User: The target is a BrnT family toxin.

Target sequence: MKVETTLYGIRFEWDSEKAATNLRKHGVSFEIAREAFFDPFVRVVEASGENEARDALIGMTREGRLLFVVHIEHTDEIFRLISARPATVAERRLYEDG

Starting nanobody, numbered sequentially along the chain: QVQLQESGGGLVQAGGSLRLSCAASGTGFRIIVMGWYRQAPGKERELVASILRNGLTLYADSVKGRFTISRDNAKNTVYLQMNSLKPEDTAVYYCAVYASYEDDPGVVYEYWGQGTQVTVSS

Co-folded model of the target and the binder:
Amino acid sequence: MKVETTLYGIRFEWDSEKAATNLRKHGVSFEIAREAFFDPFVRVVEASGENEARDALIGMTREGRLLFVVHIEHTDEIFRLISARPATVAERRLYEDG
Amino acid sequence: QVQLQESGGGLVQAGGSLRLSCAASGTGFRIIVMGWYRQAPGKERELVASILRNGLTLYADSVKGRFTISRDNAKNTVYLQMNSLKPEDTAVYYCAVYASYEDDPGVVYEYWGQGTQVTVSS
């Protein structure tokens, strides 16, 4: 089932079953994952293959969790969340190296 | 209190260009998201473009490739460069700002401009 939400005027969408699976596997809700998009120090990392527009970011939530978030800029002004998890040590170093 | 001042609208021929500006004034706030919305007569207001403070952008499909949103952090100003304008772009354009205050950063406020008319003649 598709969930659509808005945070600070920015639209996000995701599949509710994928969100539930992500929460069980990684301890990260997609509601919290949206916050990483607003981190002023976010690191955007290319994650797409030849036929995909998938991107990833490394960003901090408001409560200080550093996340790795895979997403797609879906058609017409919406971000689709695919997965979200805590950043690895290597990803934290990439984020901190600026 | 954040106040928004929009400018740059007007009448233009199809194929022409306009640049909209929206300046946010006030003290003690931090802008999180700035954006442009538009409303044509008899239609609902729709997002045109948004820019997050980290530079991420979103565009309506109908304007991709023709419009560019940008921001000047020193001036707290957002711009919308509108190229290759079409009669369908005729609308009132509204600036929207999401901001928090430094002494209560957990609460985010939504501010809107008064709107500026853009008219594209064929």
């Amino acid at each position: 089932m598709k969930v659509e939400t808005t945070l600070y005027g920015i639209r996000f969408e995701w599949d509710s079953e994928k969100a539930a699976t992500n929460l069980r596997k990684h301890g990260v809700s997609f509601e919290i994952a949206r916050e990483a998009f607003f981190d002023p120090f976010v690191r955007v990392v290319e994650a797409s293959g030849e036929n995909e527009a998938r991107d990833a970011l490394i960003g901090m939530t408001r409560e200080g969790r550093l996340l790795f978030v895979v997403h797609i800029e879906h058609t017409d002004e919406i971000f689709r969340l695919i997965s979200a998890r805590p950043a690895t040590v290597a990803e934290r170093r990439l984020y901190e190296d600026g | 209190q954040v106040q928004l001042q929009e400018s740059g609208g007007g009448l233009v021929q199809a194929g022409g260009s306009l640049r909209l500006s929206c300046a946010a004034s006030g003290t003690g706030f931090r802008i999180i998201v700035m954006g442009w919305y538009r409303q044509a007569p008899g239609k609902e207001r729709e997002l045109v473009a948004s820019i997050l403070r980290n530079g991420l952008t979103l565009y309506a499909d109908s304007v991709k490739g023709r419009f560019t949103i940008s921001r000047d952090n020193a001036k707290n100003t957002v711009y919308l460069q509108m190229n290759s304008l079409k009669p369908e772009d005729t609308a009132v354009y509204y600036c929207a700002v999401y901001a928090s205050y430094e002494d209560d950063p957990g609460v985010v406020y939504e501010y809107w401009g008064q709107g500026t008319q853009v008219t594209v003649s064929s």

Expert: All structures and binding effects discussed here are computed predictions, not measurements.

User: The first round is Val108Glu in the binder's CDR3. The starting design has no reliable pose, so valine's contacts are unknown. True or false: predicted binding changes very little.

Expert: False; it improves, and Glu108 is kept. The glutamate rests against target Leu7 and Tyr8 and hydrogen-bonds to the Tyr8 backbone, probably providing an anchor that valine's side chain cannot.

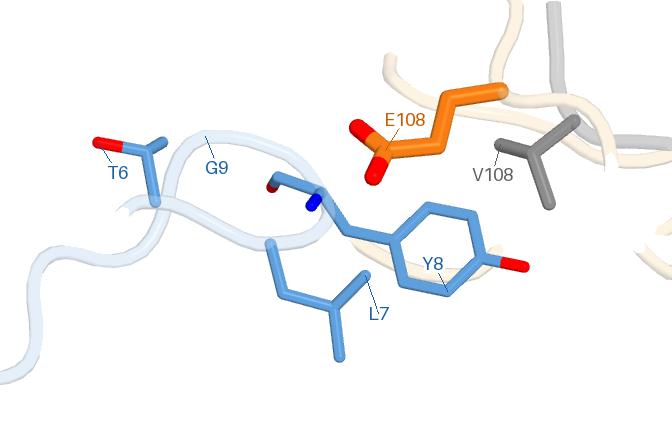
Val108Glu near target Leu7, Tyr8 and Gly9, with the old side chain gray, the new one orange and target residues blue. Dashes in these pictures mark polar contacts in a single prediction; the text goes by what most predictions agree on, which may be fewer bonds.

User: The binder's Arg53, in CDR2, only grazes target Pro40. Characterise the predicted outcome of Arg53Gln.

Expert: Improved binding, so this carries forward too. Gln53 settles against Pro40. A shorter, neutral side chain may fit this target loop more easily.

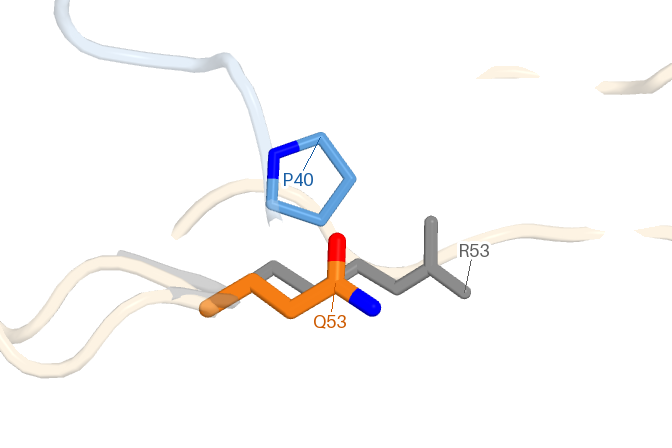
Arg53Gln beside target Pro40.

User: Binder Glu108 touches target Leu7 and Tyr8 and bonds to the latter's backbone. Can Glu108Leu be regarded as beneficial?

Expert: No, it is predicted to be strongly detrimental. Leucine still meets Tyr8 but gives up Leu7 and the hydrogen bond, although binder Leu56 gains contact with target Phe37. The polar anchor seems worth more than added hydrophobicity.

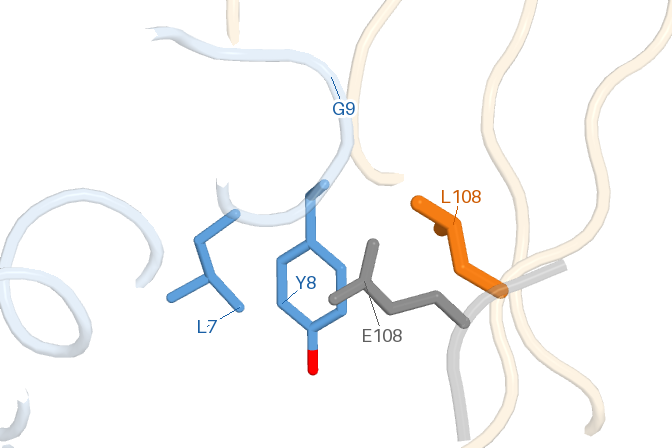
Glu108Leu near target Leu7, Tyr8 and Gly9.

User: Leu58, in the binder's CDR2, lies against target Ile10, Glu73, Glu77 and Phe79. If we swap in Leu58Pro, does the binder hold on any differently?

Expert: Yes, its predicted hold is far weaker. Proline reaches only Glu77 and Phe79, and binder Val33 and Asn54 lose contacts too. New polar bonds elsewhere do not compensate. Proline probably underfills the site and distorts the CDR2 backbone.

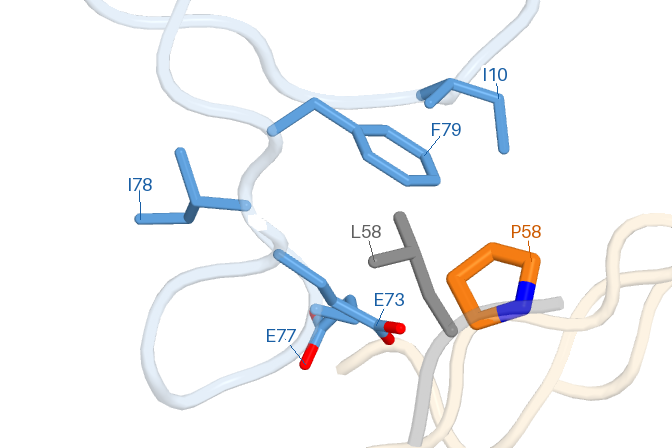
Leu58Pro among target Ile10, Glu73, Glu77 and Phe79.

User: The binder's Tyr98, in CDR3, covers target Tyr8 and Gly9. How does Tyr98Leu change binding?

Expert: It severely erodes predicted binding. No trustworthy pose emerges, so contacts cannot explain it, but a flat ring may suit the backbone exposed at Gly9 better than a branched chain.

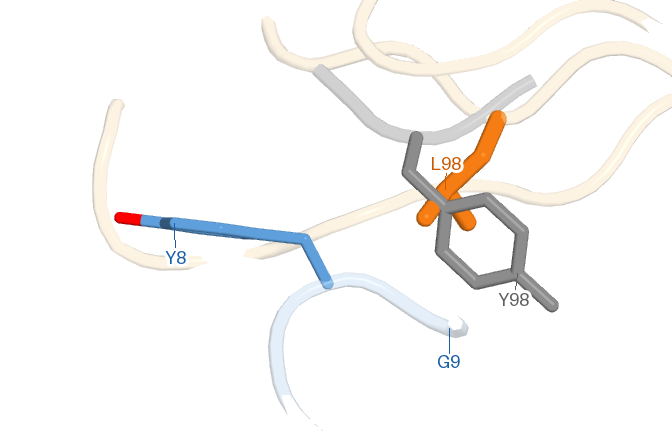
Tyr98Leu near target Tyr8 and Gly9.

User: Binder Leu56, in CDR2, brushes target Phe37, Val44 and Leu57. How does Leu56Tyr stack up against the best design so far?

Expert: Behind it in predicted binding. Tyrosine makes fuller contact with those residues, but binder Ala60 leaves target Glu77. The bulky ring may nudge the rest of CDR2 out of position.

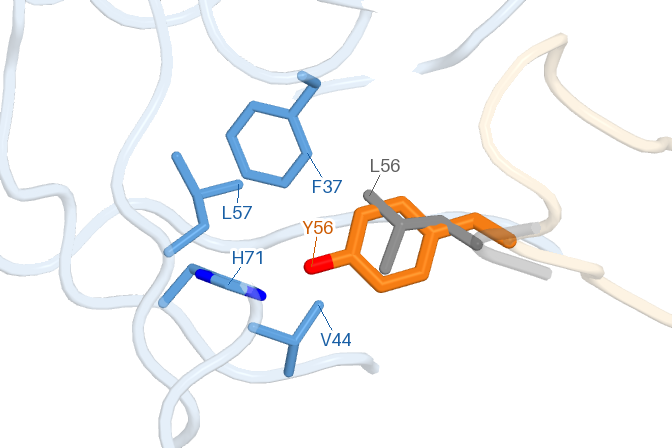
Leu56Tyr near target Phe37, Val44 and Leu57.

User: Next is Leu58Arg, replacing the binder leucine that spans target Ile10, Glu73, Glu77 and Phe79. True or false: predicted binding changes very little.

Expert: False; it deteriorates sharply. Arginine forms a salt bridge with target Glu73 and a hydrogen bond to the Ile78 backbone, yet it misses Ile10, and binder Leu52 loses target Phe37. Despite the acidic neighbours, hydrophobic fit appears to matter more than charge pairing.

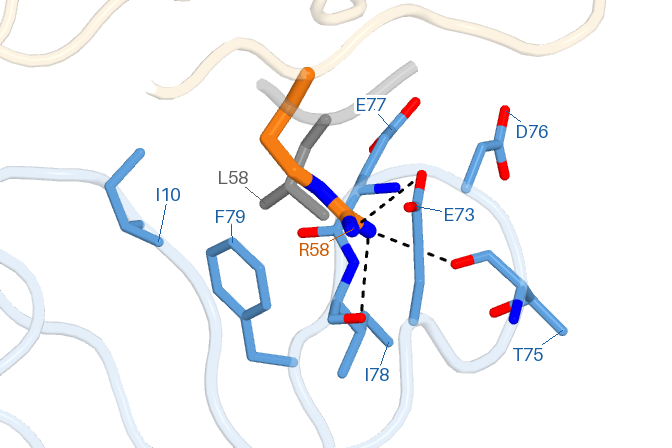
Leu58Arg among target Ile10, Glu73, Glu77, Ile78 and Phe79.

User: Ile32, in the binder's CDR1, sits against target Tyr8 and Phe38. Characterise the predicted outcome of Ile32Thr.

Expert: Greatly impaired binding. Threonine keeps both partners, while binder Glu108 slips off target Leu7. The contacts hardly explain so large a drop; a hydroxyl may be unwelcome beside these aromatic rings.

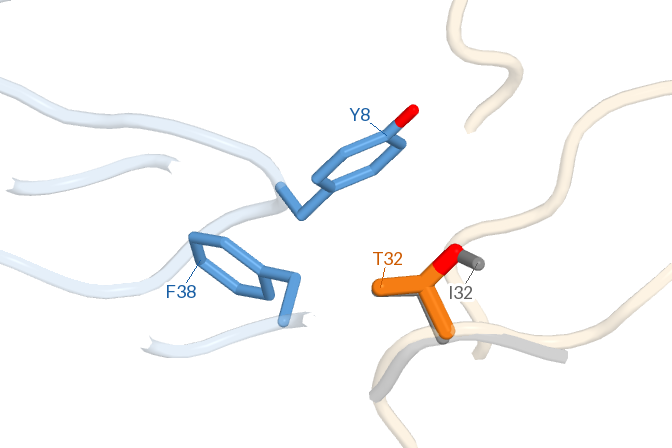
Ile32Thr beside target Tyr8 and Phe38.

User: Can Tyr98Gln, replacing the binder's ring over target Tyr8 and Gly9, be regarded as beneficial?

Expert: No, it is predicted to be detrimental, though less so than leucine. Glutamine keeps both contacts. Binder Leu56 gains target Phe37, but Glu108 loses target Leu7. The flat amide may be only a partial stand-in for a ring.

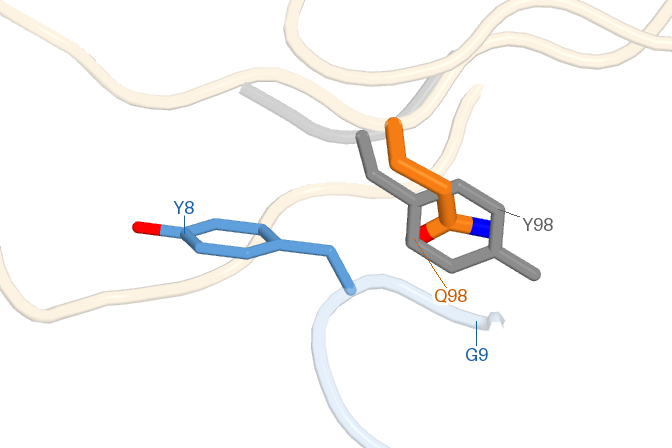
Tyr98Gln near target Tyr8 and Gly9.

User: Binder Tyr59, in CDR2, skims target Glu73 and Glu77, while Glu108 holds target Leu7 and Tyr8. With Tyr59Leu + Glu108Tyr, does the binder hold on any differently?

Expert: Yes, its predicted hold weakens. Leu59 just reaches Glu77, and Tyr108 meets Tyr8 without the Leu7 contact or the backbone hydrogen bond. That echoes Glu108Leu, but this round alone cannot separate the two substitutions.

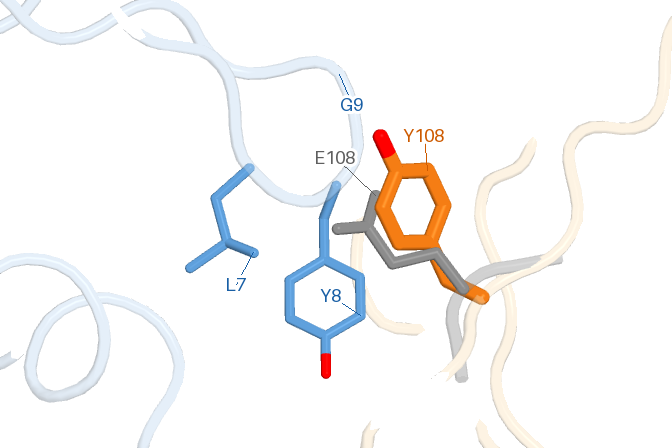
Glu108Tyr near target Leu7, Tyr8 and Gly9.

User: Binder Leu56 lightly touches target Phe37, Val44 and Leu57, and Tyr59 does the same with target Glu73 and Glu77. How does Leu56Pro + Tyr59His change binding?

Expert: It erodes predicted binding badly. Pro56 lies against target Val44 and Phe79, and the His59 backbone bonds to Glu73. Binder Asn54 trades its hydrogen bonds to the target's Phe37 and Asp39 backbone for one to Pro40, and Val33 loses target Tyr8. Proline may reshape CDR2, though either substitution could be responsible.

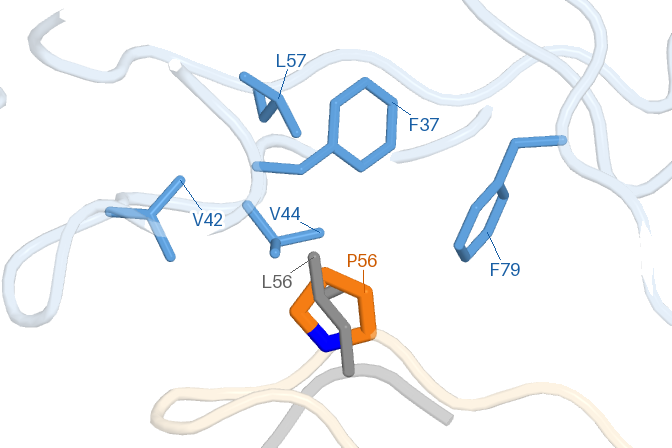
Leu56Pro near target Phe37, Val44, Leu57 and Phe79.

User: How does Tyr59Leu alone, replacing that light contact with target Glu73 and Glu77, stack up against the best design so far?

Expert: Roughly level in predicted binding, and it is not kept. Leucine stays at the fringe, near target Glu73, Asp76 and Glu77, while binder Asp61 picks up Asp76. This suggests Glu108Tyr caused the drop when the two were paired.

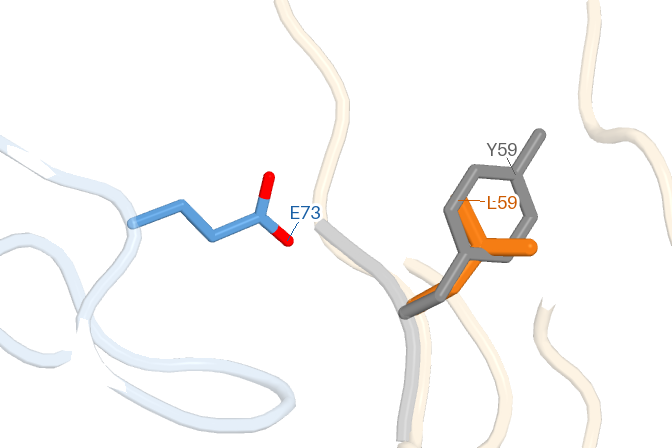
Tyr59Leu near target Glu73.

User: Binder Leu56 grazes target Phe37, Val44 and Leu57, and Tyr98 covers target Tyr8 and Gly9. True or false: Leu56Ile + Tyr98Trp changes predicted binding very little.

Expert: False; it improves, and both carry forward. Ile56 nestles against target Phe79, Trp98 keeps Tyr8 and Gly9, and binder Asp61 meets target Asp76. A broader ring and a differently branched hydrophobic chain could each help, but neither can be credited alone.

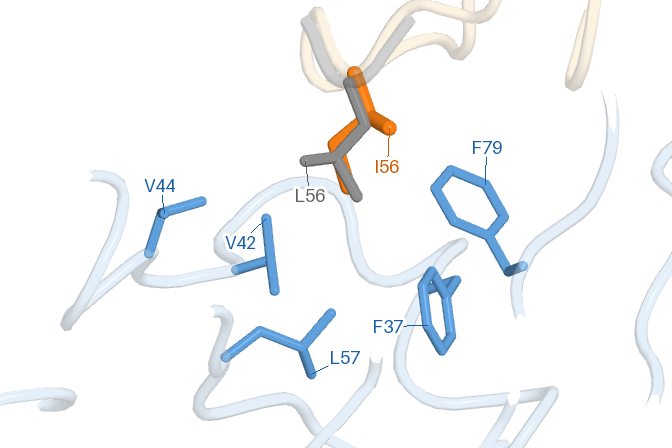
Leu56Ile near target Phe37, Val44, Leu57 and Phe79.

User: Binder Leu58 still contacts target Ile10, Glu73, Glu77 and Phe79. Characterise the predicted outcome of Leu58Tyr.

Expert: Heavily impaired binding. The complex cannot be placed reliably, so there are no contacts to read. Tyrosine may be too large and rigid for the space leucine fills.

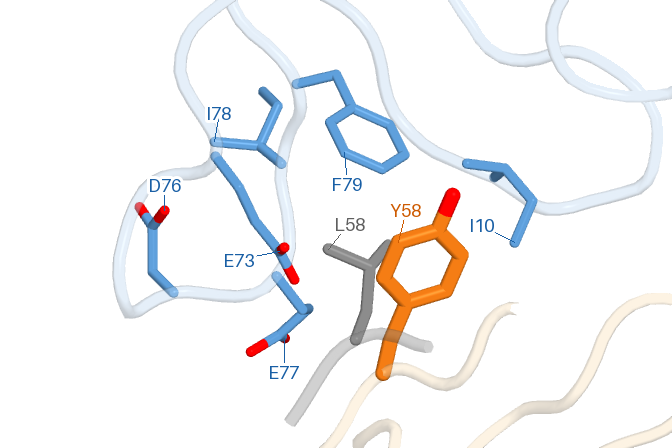
Leu58Tyr among target Ile10, Glu73, Glu77 and Phe79.

User: Can Ile32Pro, replacing the binder side chain against target Tyr8 and Phe38, be regarded as beneficial?

Expert: No, it is predicted to be inconsequential, and Ile32 stays. Proline keeps Tyr8 but loses Phe38. Binder Asp61 also leaves target Asp76, giving up a contact but easing a like-charge encounter. Since threonine kept both rings and fared far worse, nonpolar character may count for more here than reach.

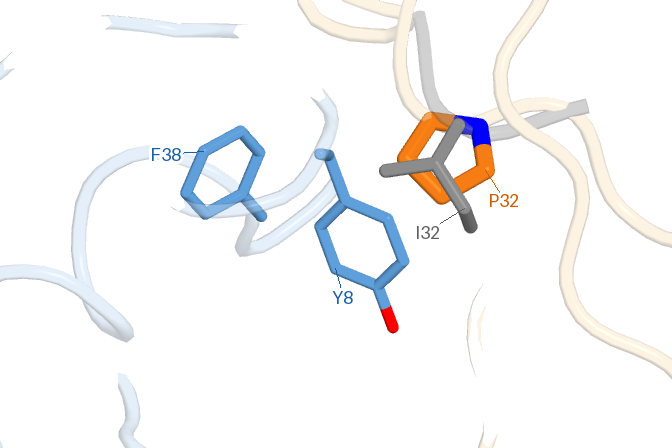
Ile32Pro beside target Tyr8 and Phe38.

User: If Leu58Asn replaces the binder leucine against target Ile10, Glu73, Glu77 and Phe79, does the binder hold on any differently?

Expert: Yes, it is expected to hold less well. Asparagine contacts only Glu77, hydrogen-bonding to its backbone. Binder Asp61 shifts from target Asp76 to Thr75, and Glu108 loses target Leu7. Again, a polar bond seems a poor exchange for covering Ile10.

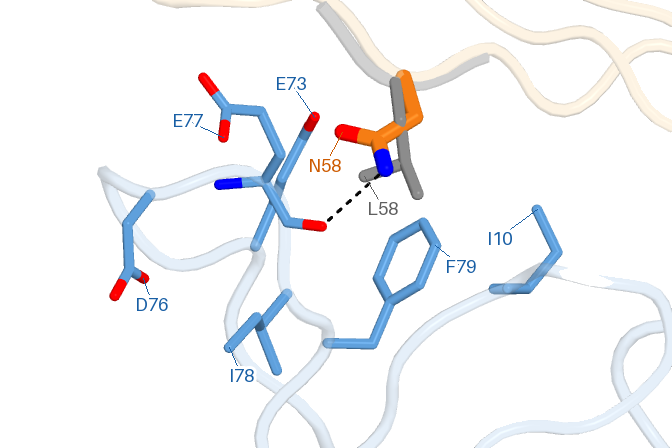
Leu58Asn among target Ile10, Glu73, Glu77 and Phe79.

User: Binder Asn54, in CDR2, hydrogen-bonds to the backbone of target Phe37 and Asp39 and rests on Pro40 and Val42. How does Asn54Gly change binding?

Expert: It boosts predicted binding and is kept. Glycine gives up those bonds and only skims Asp39, Pro40 and Val42. However, binder Gln53 now bonds to the target's Phe38 backbone and lies against Pro40, and Ile56 gains target Phe37, while Asp61 leaves target Asp76. Glycine's small size and flexibility probably let its neighbours sit better.

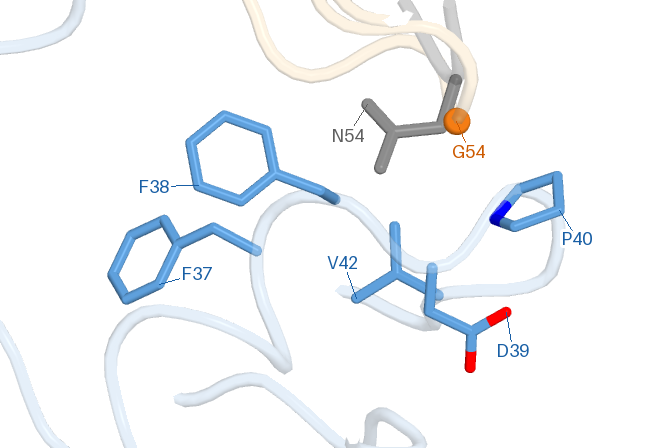
Asn54Gly near target Phe37, Phe38, Asp39, Pro40 and Val42.

User: Which design is best overall?

Expert: The one carrying Arg53Gln + Asn54Gly + Leu56Ile + Tyr98Trp + Val108Glu. It is predicted to bind far better than the start, and its interface is modelled with confidence.

Final sequence: QVQLQESGGGLVQAGGSLRLSCAASGTGFRIIVMGWYRQAPGKERELVASILQGGITLYADSVKGRFTISRDNAKNTVYLQMNSLKPEDTAVYYCAVWASYEDDPGVEYEYWGQGTQVTVSS

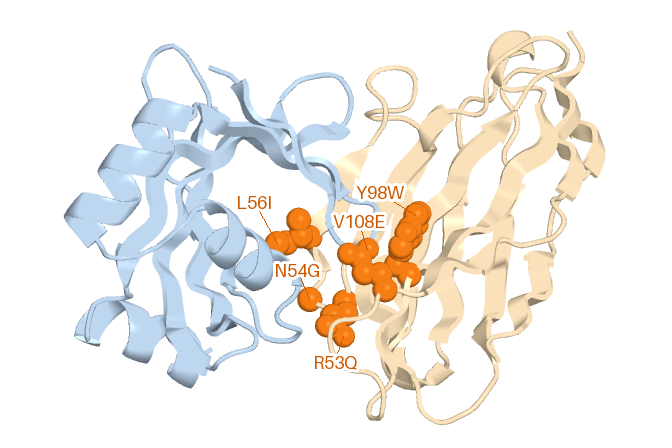
The final complex, with the target pale blue, the binder pale orange and side chains that differ from the start as orange spheres.

User: What does this target want from a binder?

Expert: The predictions favor a largely hydrophobic surface with a few hydrogen bonds to the target's backbone. Around the target's Tyr8 loop, they favor glutamate at binder position 108 as a polar anchor, an aromatic ring at 98 and a nonpolar residue at 32.

Across target Ile10, Phe37, Phe38 and Phe79, they favor aliphatic side chains. Binder Leu58 outperforms every replacement tried, and isoleucine suits 56, at least alongside Trp98. Binder Val33 and Leu52 also cover this surface, and framework Leu47 and Lys64 meet target Glu77 and Glu73 respectively, though none of these was varied. Near target Pro40, glutamine at binder position 53 and glycine at 54 are preferred, while 59 tolerates leucine.

The predictions argue against leucine or tyrosine at 108, removing the ring at 98, threonine at 32, tyrosine at 56, and proline, bulk or polar groups at 58. A new salt bridge or hydrogen bond is not expected to repay the loss of a snug hydrophobic fit there.